Mutating a helical minibinder against a DUF541 domain protein

The target is a DUF541 domain-containing protein from Desulfobacterales: MYDVKADIDKNRIYITIGRLEDEAEMQSLAQAASTECRKLKKEFTCITDLRKYEIQDDMFEDYVKQAQEAMIRAGMSKVVRVRRETGLLGHFQFDNVSMDVGYHAENVTTMEEAEKILDEKAE

The starting binder has 87 residues: SQEEIDRRQEKRLRALTKRLIKLVLRYFRIAAAGGDKKKDREIAKQLEEVKREAEELLKKVKAKYMQEILKANIDYLKKVIAEIKAN

Predicted structure:
Amino acid sequence: MYDVKADIDKNRIYITIGRLEDEAEMQSLAQAASTECRKLKKEFTCITDLRKYEIQDDMFEDYVKQAQEAMIRAGMSKVVRVRRETGLLGHFQFDNVSMDVGYHAENVTTMEEAEKILDEKAE
Amino acid sequence: SQEEIDRRQEKRLRALTKRLIKLVLRYFRIAAAGGDKKKDREIAKQLEEVKREAEELLKKVKAKYMQEILKANIDYLKKVIAEIKAN
């Protein structure tokens, strides 16, 4: 399951990723992120909620990369990831893809902290 | 240049992380298929090699984001290796 939602007023995309059933769902998530971020203006921000993410396949890295590249091309300026404090295998997958595409996301444990960071980083 | 050194170290870190992920996913698949202690022990040996390589790289990297990722990878490797050996 996943959810992707743009908030035009905040100029922010919200991505929630839980357990993904198959490659088709992974592709659907990547497409949804690409489509949804087009509703936003340049310098939009992103919160990716990984608290329920369960890694099941290393092939998902390709779809994460596809989505991140599309959002960067659309003008994404900053990403904050929300994750549990336990070091989960899926977190390393996202860190690795971020390095590959050339940025470093901040990691926090609550949505409130993520919103605060992005609200305060308005230049 | 330090930028070239950082880029080479990052490629090495990404490769180590990919190996970590593949090995642990293999362990999960074997567990889901009913388990296999011989295969588990071989995976643990390979994870020890990844951990040693990560520890070596951690001594060399200067970039803070790489240090943090390497420390997290090493901590995870310690836990999963212990879990495999306890089974």

The site centres on a target helix bearing L89, F92, Q93, N96, M99 and D100, flanked by the I55–D58 stretch and by H104. The binder meets it with helices 1 and 3. Every structure and every effect on binding here is computed, and none is measured. Each design is built on, and compared with, the best one so far, the incumbent.

1. At first pass, A72L seems to help predicted binding. Alanine and leucine at this helix 3 position both touch the target's F92, so the partner stays the same. The larger aliphatic side chain probably covers more of the aromatic ring. This design becomes the incumbent.

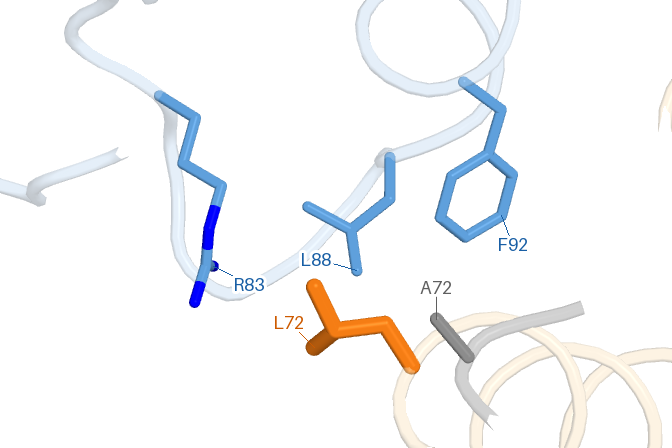
A72L, with the old side chain in gray, the new one in orange and the target's R83, L88 and F92 in blue. Here and below, any dashes link polar atoms that lie close in one sampled model; the discussion ignores those that don't recur across predictions.

2. The predicted binding call for R14I is no change. On helix 1, isoleucine keeps arginine's backbone hydrogen bond to the target's N96 and its packing against N96, M99 and D100. The positive charge appears dispensable, but the incumbent stays.

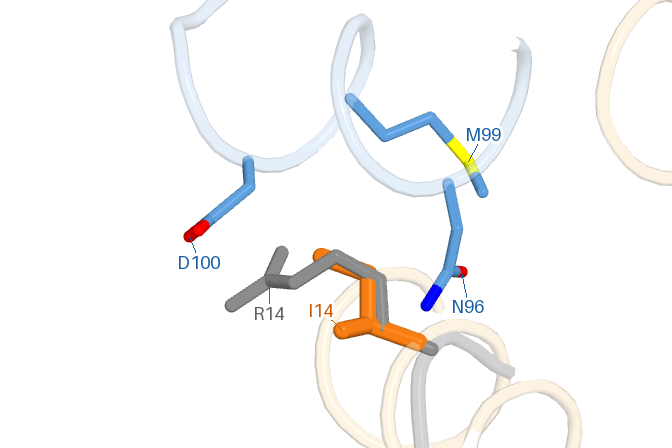
R14I beside target residues N96, M99 and D100.

3. E10W, K18N and L20Y together are predicted to reduce affinity sharply. The binder no longer settles into a reliable position, so there are no new contacts to read. In the incumbent, these helix 1 residues engage the target's M99, E61 and F92 respectively. Losing K18's salt bridge or crowding the interface with large rings could be responsible.

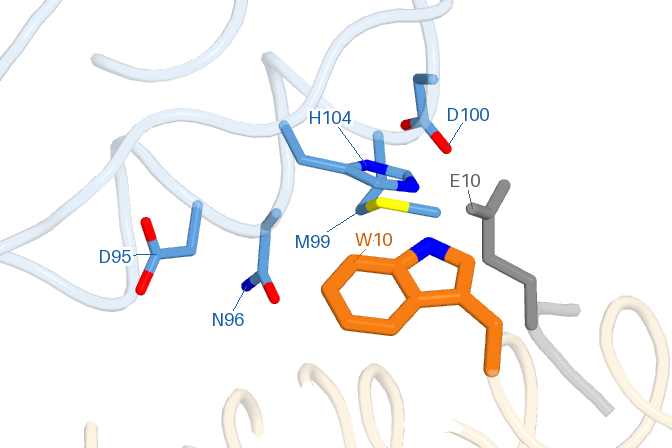
E10W with target residues N96, M99, D100 and H104.

4. Taken alone, R14H is expected to bind about as tightly as the incumbent. Histidine keeps the backbone hydrogen bond to the target's N96 and still touches D100. The target's M99 loses contact with this position and with the binder's Y65 and I69, at surprisingly little cost. The mutation is not kept.

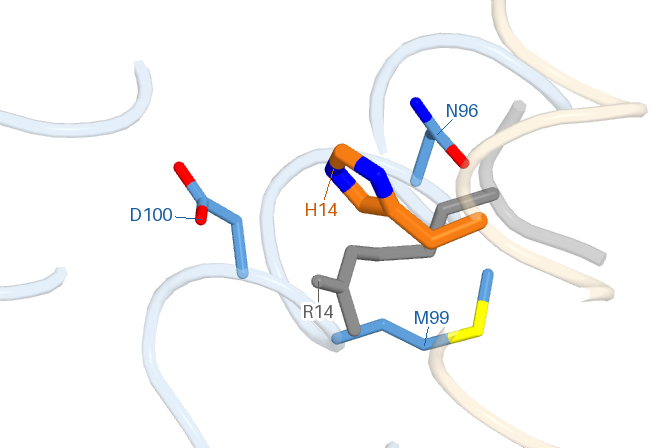
R14H beside target residues N96, M99 and D100.

5. Carrying Y76W, the binder is predicted to be weaker. Tyrosine on helix 3 lies across the target's L89 and F92, whereas tryptophan touches G87 and F92. The binder's F28 also loses L89, which suggests that the broader ring disturbs the hydrophobic cluster around that leucine.

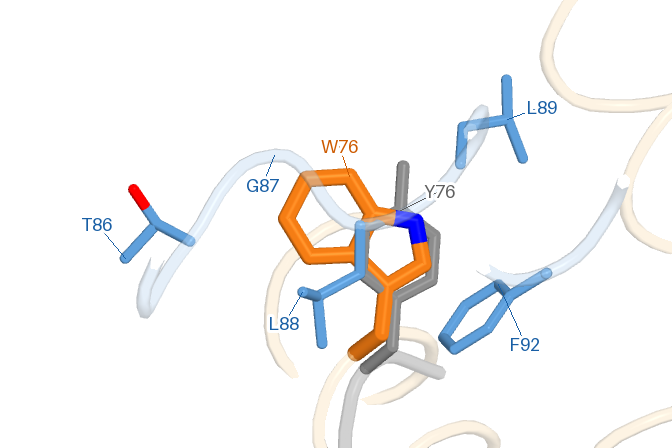
Y76W with target residues G87, L88, L89 and F92.

6. On a first look, V24Y seems to hurt predicted binding. Tyrosine on helix 1 still touches the target's L89, as valine does, but the binder's F28 loses that contact and its Y76 picks up the target's L88. A large ring probably pushes its neighbours around where a compact side chain fits.

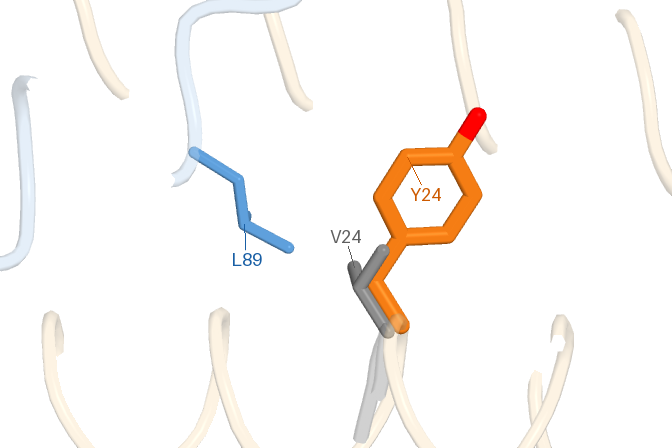
V24Y beside the target's L89.

7. For E10Y, R14Q and K22E together, the computed call is a large loss. No trustworthy binding arrangement emerges. The original residues touch the target around M99, N96 and, faintly, D58. K22E would bring a negative charge toward that aspartate, a plausible liability, though the three mutations cannot be separated.

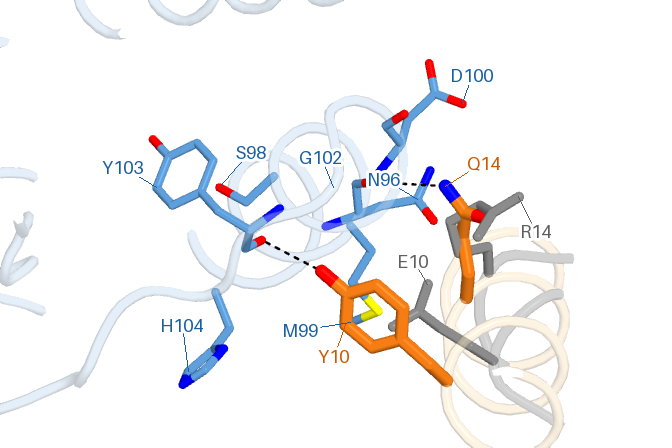
R14Q and E10Y with target residues N96, M99, D100 and H104.

8. F28G comes out affinity-neutral in the prediction. Phenylalanine on helix 1 rests against the target's L89, and glycine makes no lasting contact. The ring evidently contributes little, so its displacement is unlikely to explain the losses with Y76W and V24Y by itself. The incumbent is unchanged.

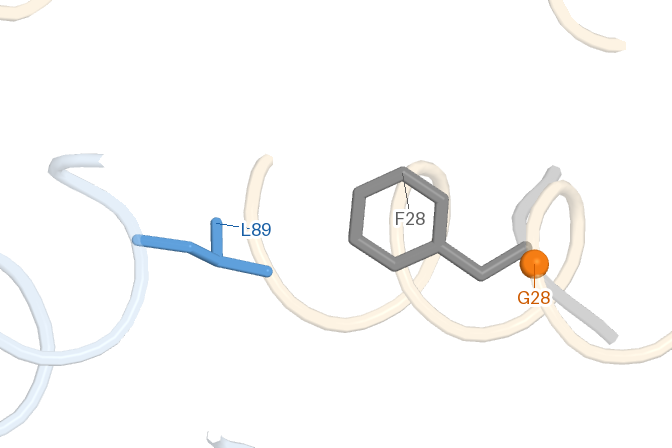
F28G beside the target's L89.

9. On its own, L25Y is expected to bind less tightly than the incumbent. Leucine on helix 1 bridges the target's I55, Q56 and D57 to L89, while tyrosine keeps only I55. The long, flat ring seems unable to fill the space between loop and helix as the branched side chain does.

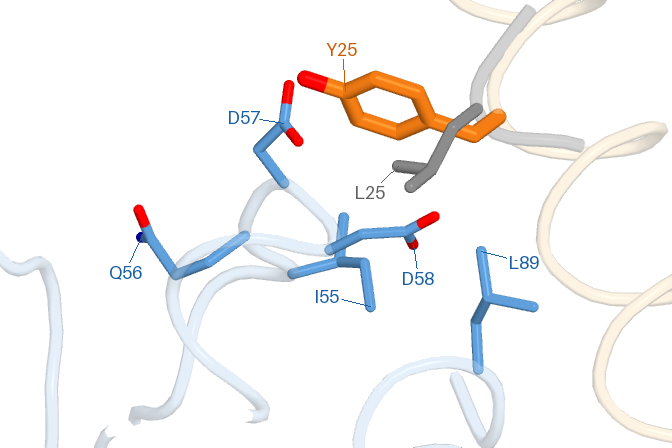
L25Y with target residues I55, Q56, D57, D58 and L89.

10. With E10D, R14P and N73D, the binder is predicted to be much weaker. The shorter D10 falls away from the target's M99, as does the binder's Y65. P14 keeps M99 but gives up the target's N96 and D100, while position 73 still only grazes F92. Proline within helix 1 is a natural suspect because it interrupts helical hydrogen bonding, but it is not tested alone.

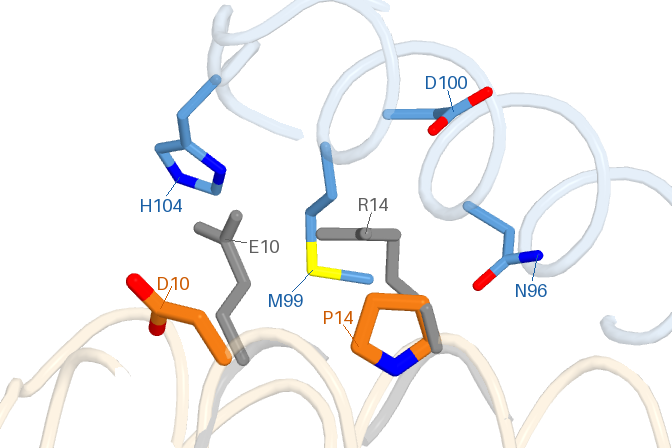
R14P and E10D with target residues N96, M99, D100 and H104.

11. A first reading of F28L, L72F and Y76E is that they hurt predicted binding. L28 leaves the target's L89 and just brushes I55, F72 adds the target's R83 to F92, and E76 remains against L89 and F92. The binder's K22 gains a salt bridge to the target's D58, but its I21 and L25 both lose L89. Thinner packing around L89, now with a carboxylate beside it, may outweigh the gains.

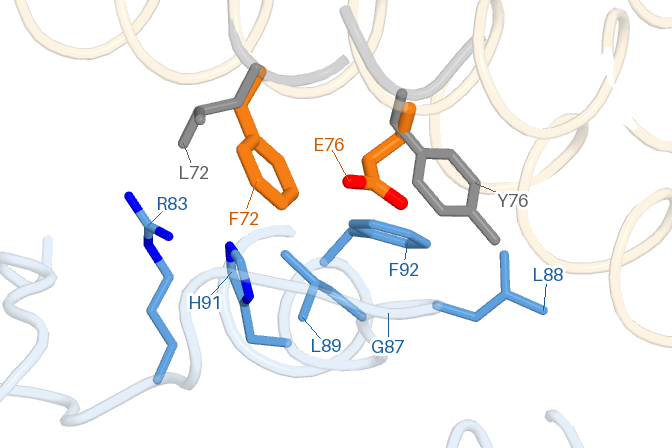
Y76E and L72F with target residues R83, L88, L89 and F92.

12. The predicted call for E10K is a loss. Lysine keeps the contact with the target's M99 and adds a hydrogen bond to its backbone, while the binder's R14 gains a salt bridge to the target's D100. These contacts look favorable and do not explain the result.

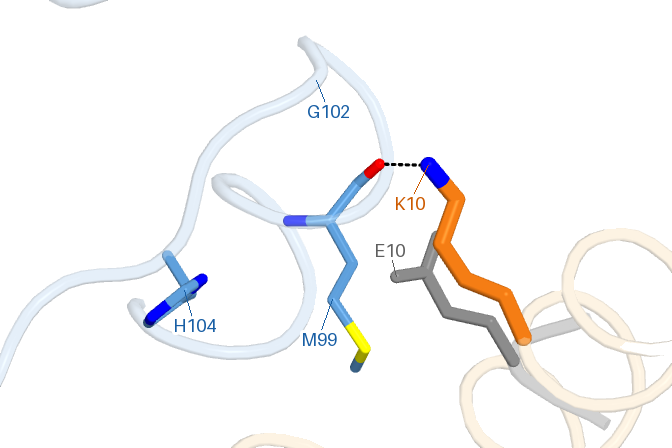
E10K with target residues M99, G102 and H104.

13. Y76M is modelled as affinity-neutral. Methionine keeps the target's L89 and F92 and adds L88, while the binder's L25 extends to the target's D58. A long, flexible hydrophobic side chain can apparently stand in for the ring. With no gain, tyrosine stays.

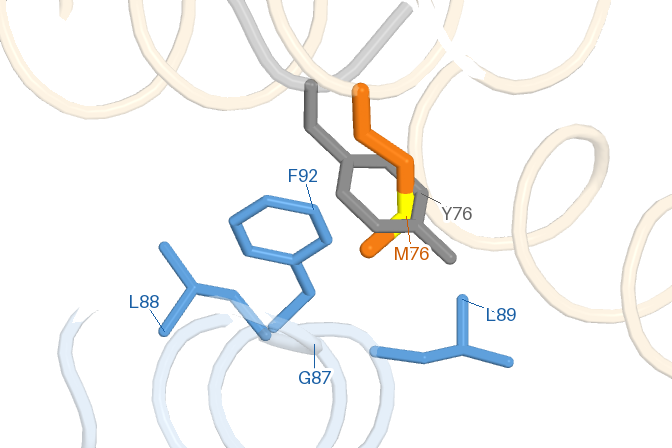
Y76M with target residues L88, L89 and F92.

14. By itself, N73E is expected to bind more tightly than the incumbent. Asparagine on helix 3 hardly reaches the target's F92, whereas glutamate lies against it. Elsewhere, the binder's R14 trades its backbone hydrogen bond to the target's N96 for a salt bridge to D100, and the binder's L20 loses F92. Glutamate's extra methylene and greater helix propensity may both help. This is the new incumbent.

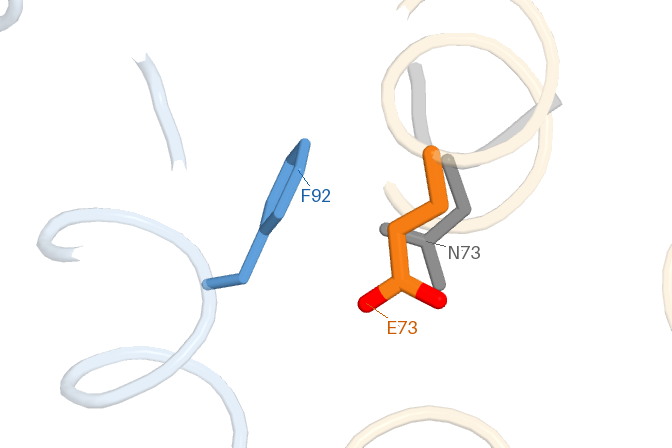
N73E beside the target's F92.

15. Carrying Y76L, the binder is probably weaker, according to the prediction. Leucine holds the target's F92 but loses L89, and the binder's L25 loses the target's Q56. The binder's R14 regains its hydrogen bond to N96 and its R29 pairs with the target's D57, without making up the difference. As with tryptophan, failing to span L89 and F92 is the likely cost.

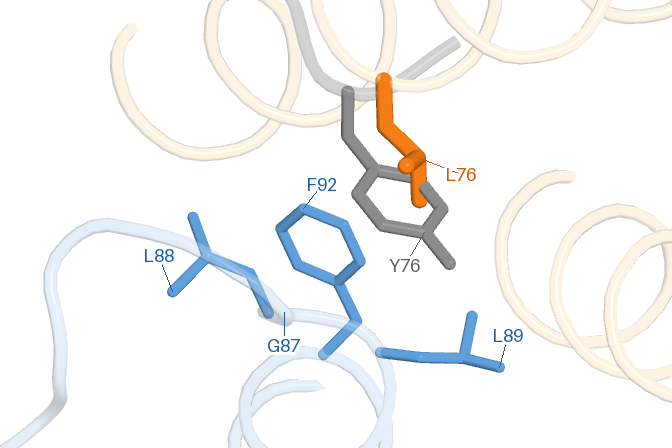
Y76L with target residues L88, L89 and F92.

16. At first pass, E10P, L25I and Y76F seem to hurt predicted binding badly. P10 loses the target's M99, I25 keeps the I55–D58 stretch but loses L89, and F76 preserves tyrosine's contacts. The binder's R29 gains a hydrogen bond to the target's Q56 backbone and a salt bridge to D57. The helical proline and the lost hydrophobic contacts are plausible causes, though none is isolated.

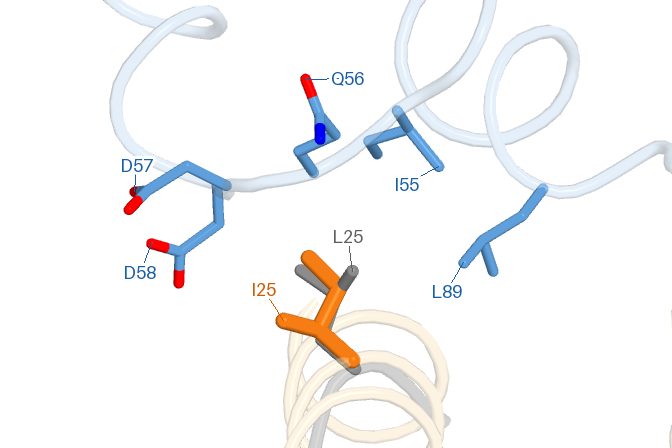
L25I with target residues I55, Q56, D57, D58 and L89.

17. The computed call for R14I, F28R and E55Q together is a gain. I14 gives up the salt bridge to the target's D100 but restores the backbone hydrogen bond to N96, still touching N96, M99 and D100. R28 replaces a marginal contact with the target's L89 by a hydrogen bond to the backbone of its I55. The binder's position 55, on helix 2, has no persistent contact before or after. F28R and E55Q also make the binder more positive, which may suit this acidic site. No single mutation can be credited, and all three enter the incumbent.

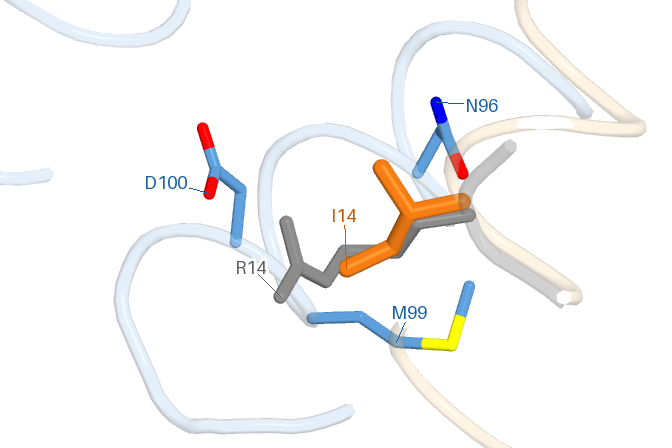
R14I beside target residues N96, M99 and D100.

18. E10I, Y65Q and E73I together are modelled as strongly affinity-reducing. I10 only skims the target's M99, Q65 on helix 3 keeps H104 but loses M99, and I73 stays on F92. The binder's L20 regains F92, but its K18, I69 and L72 lose the target's E61, D95 and L88 respectively. The scattered losses suggest that the whole binder sits less well, perhaps after loosening around M99.

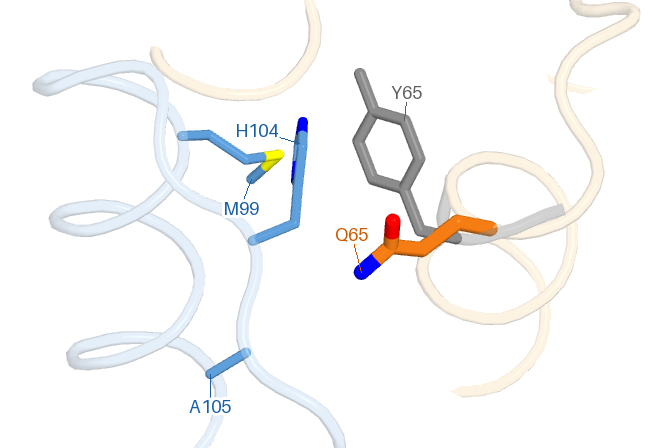
Y65Q with target residues M99, H104 and A105.

19. Taken alone, I69L is expected to bind about as tightly as the incumbent. Leucine on helix 3 keeps the target's D95 and M99 and adds F92, which the binder's I21 also gains. The binder's R28 loses its hydrogen bond to the target's I55, so the changes may cancel. The mutation is not kept.

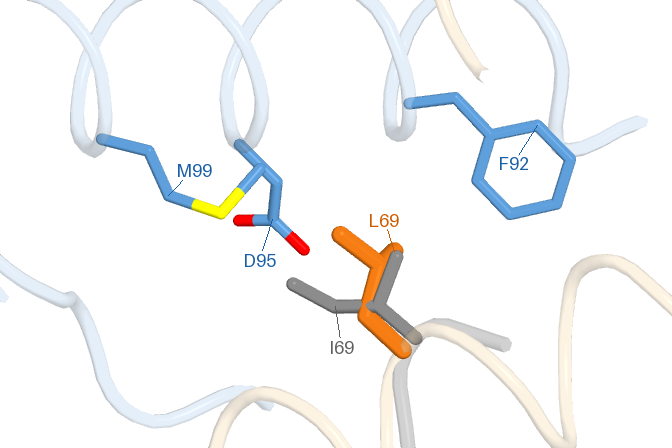
I69L with target residues F92, D95 and M99.

The best design overall is design 17, which carries R14I, F28R, E55Q, A72L and N73E. It is predicted to bind far better than the start, with a confidently modelled interface: SQEEIDRRQEKRLIALTKRLIKLVLRYRRIAAAGGDKKKDREIAKQLEEVKREAQELLKKVKAKYMQEILKLEIDYLKKVIAEIKAN

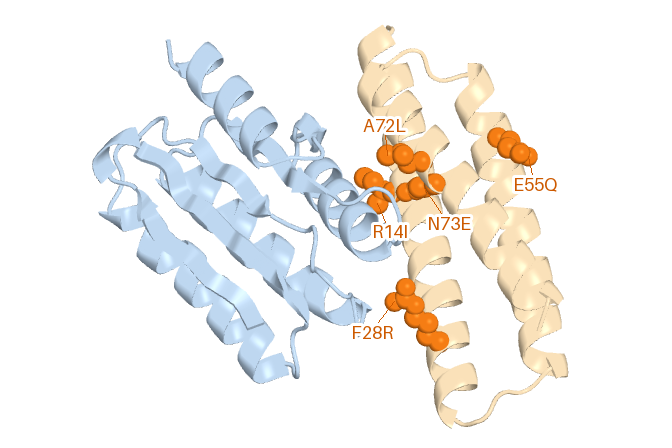
The final complex, with the target in pale blue, the binder in pale orange and the side chains that differ from the start as orange spheres.

The predictions favor a binder that fits closely around the target's L89, F92 and M99. Against F92, they prefer leucine to alanine at binder position 72 and glutamate to asparagine at 73. Position 76 needs a hydrophobic side chain spanning L89 and F92, which tyrosine and methionine provide and tryptophan and leucine do not. The binder's I21, V24 and L25 complete the cover of L89, and tyrosine is disfavored at both 24 and 25.

The target's M99 is surrounded by the binder's E10, L13, I14, Y65 and I69. Position 14 accepts arginine, histidine or isoleucine, and 69 accepts isoleucine or leucine. E10 is best left alone, since every design that changes it loses predicted affinity, although only lysine is tested singly.

At the acidic edge, the best model pairs the binder's K18 and K22 with the target's E61 and D58, and R28 with its I55 backbone, though none of these contacts is shown to be essential. The predictions argue against loosening the packing on L89 and, less directly, against proline in helix 1. Extra salt bridges and hydrogen bonds do not by themselves mark a better design.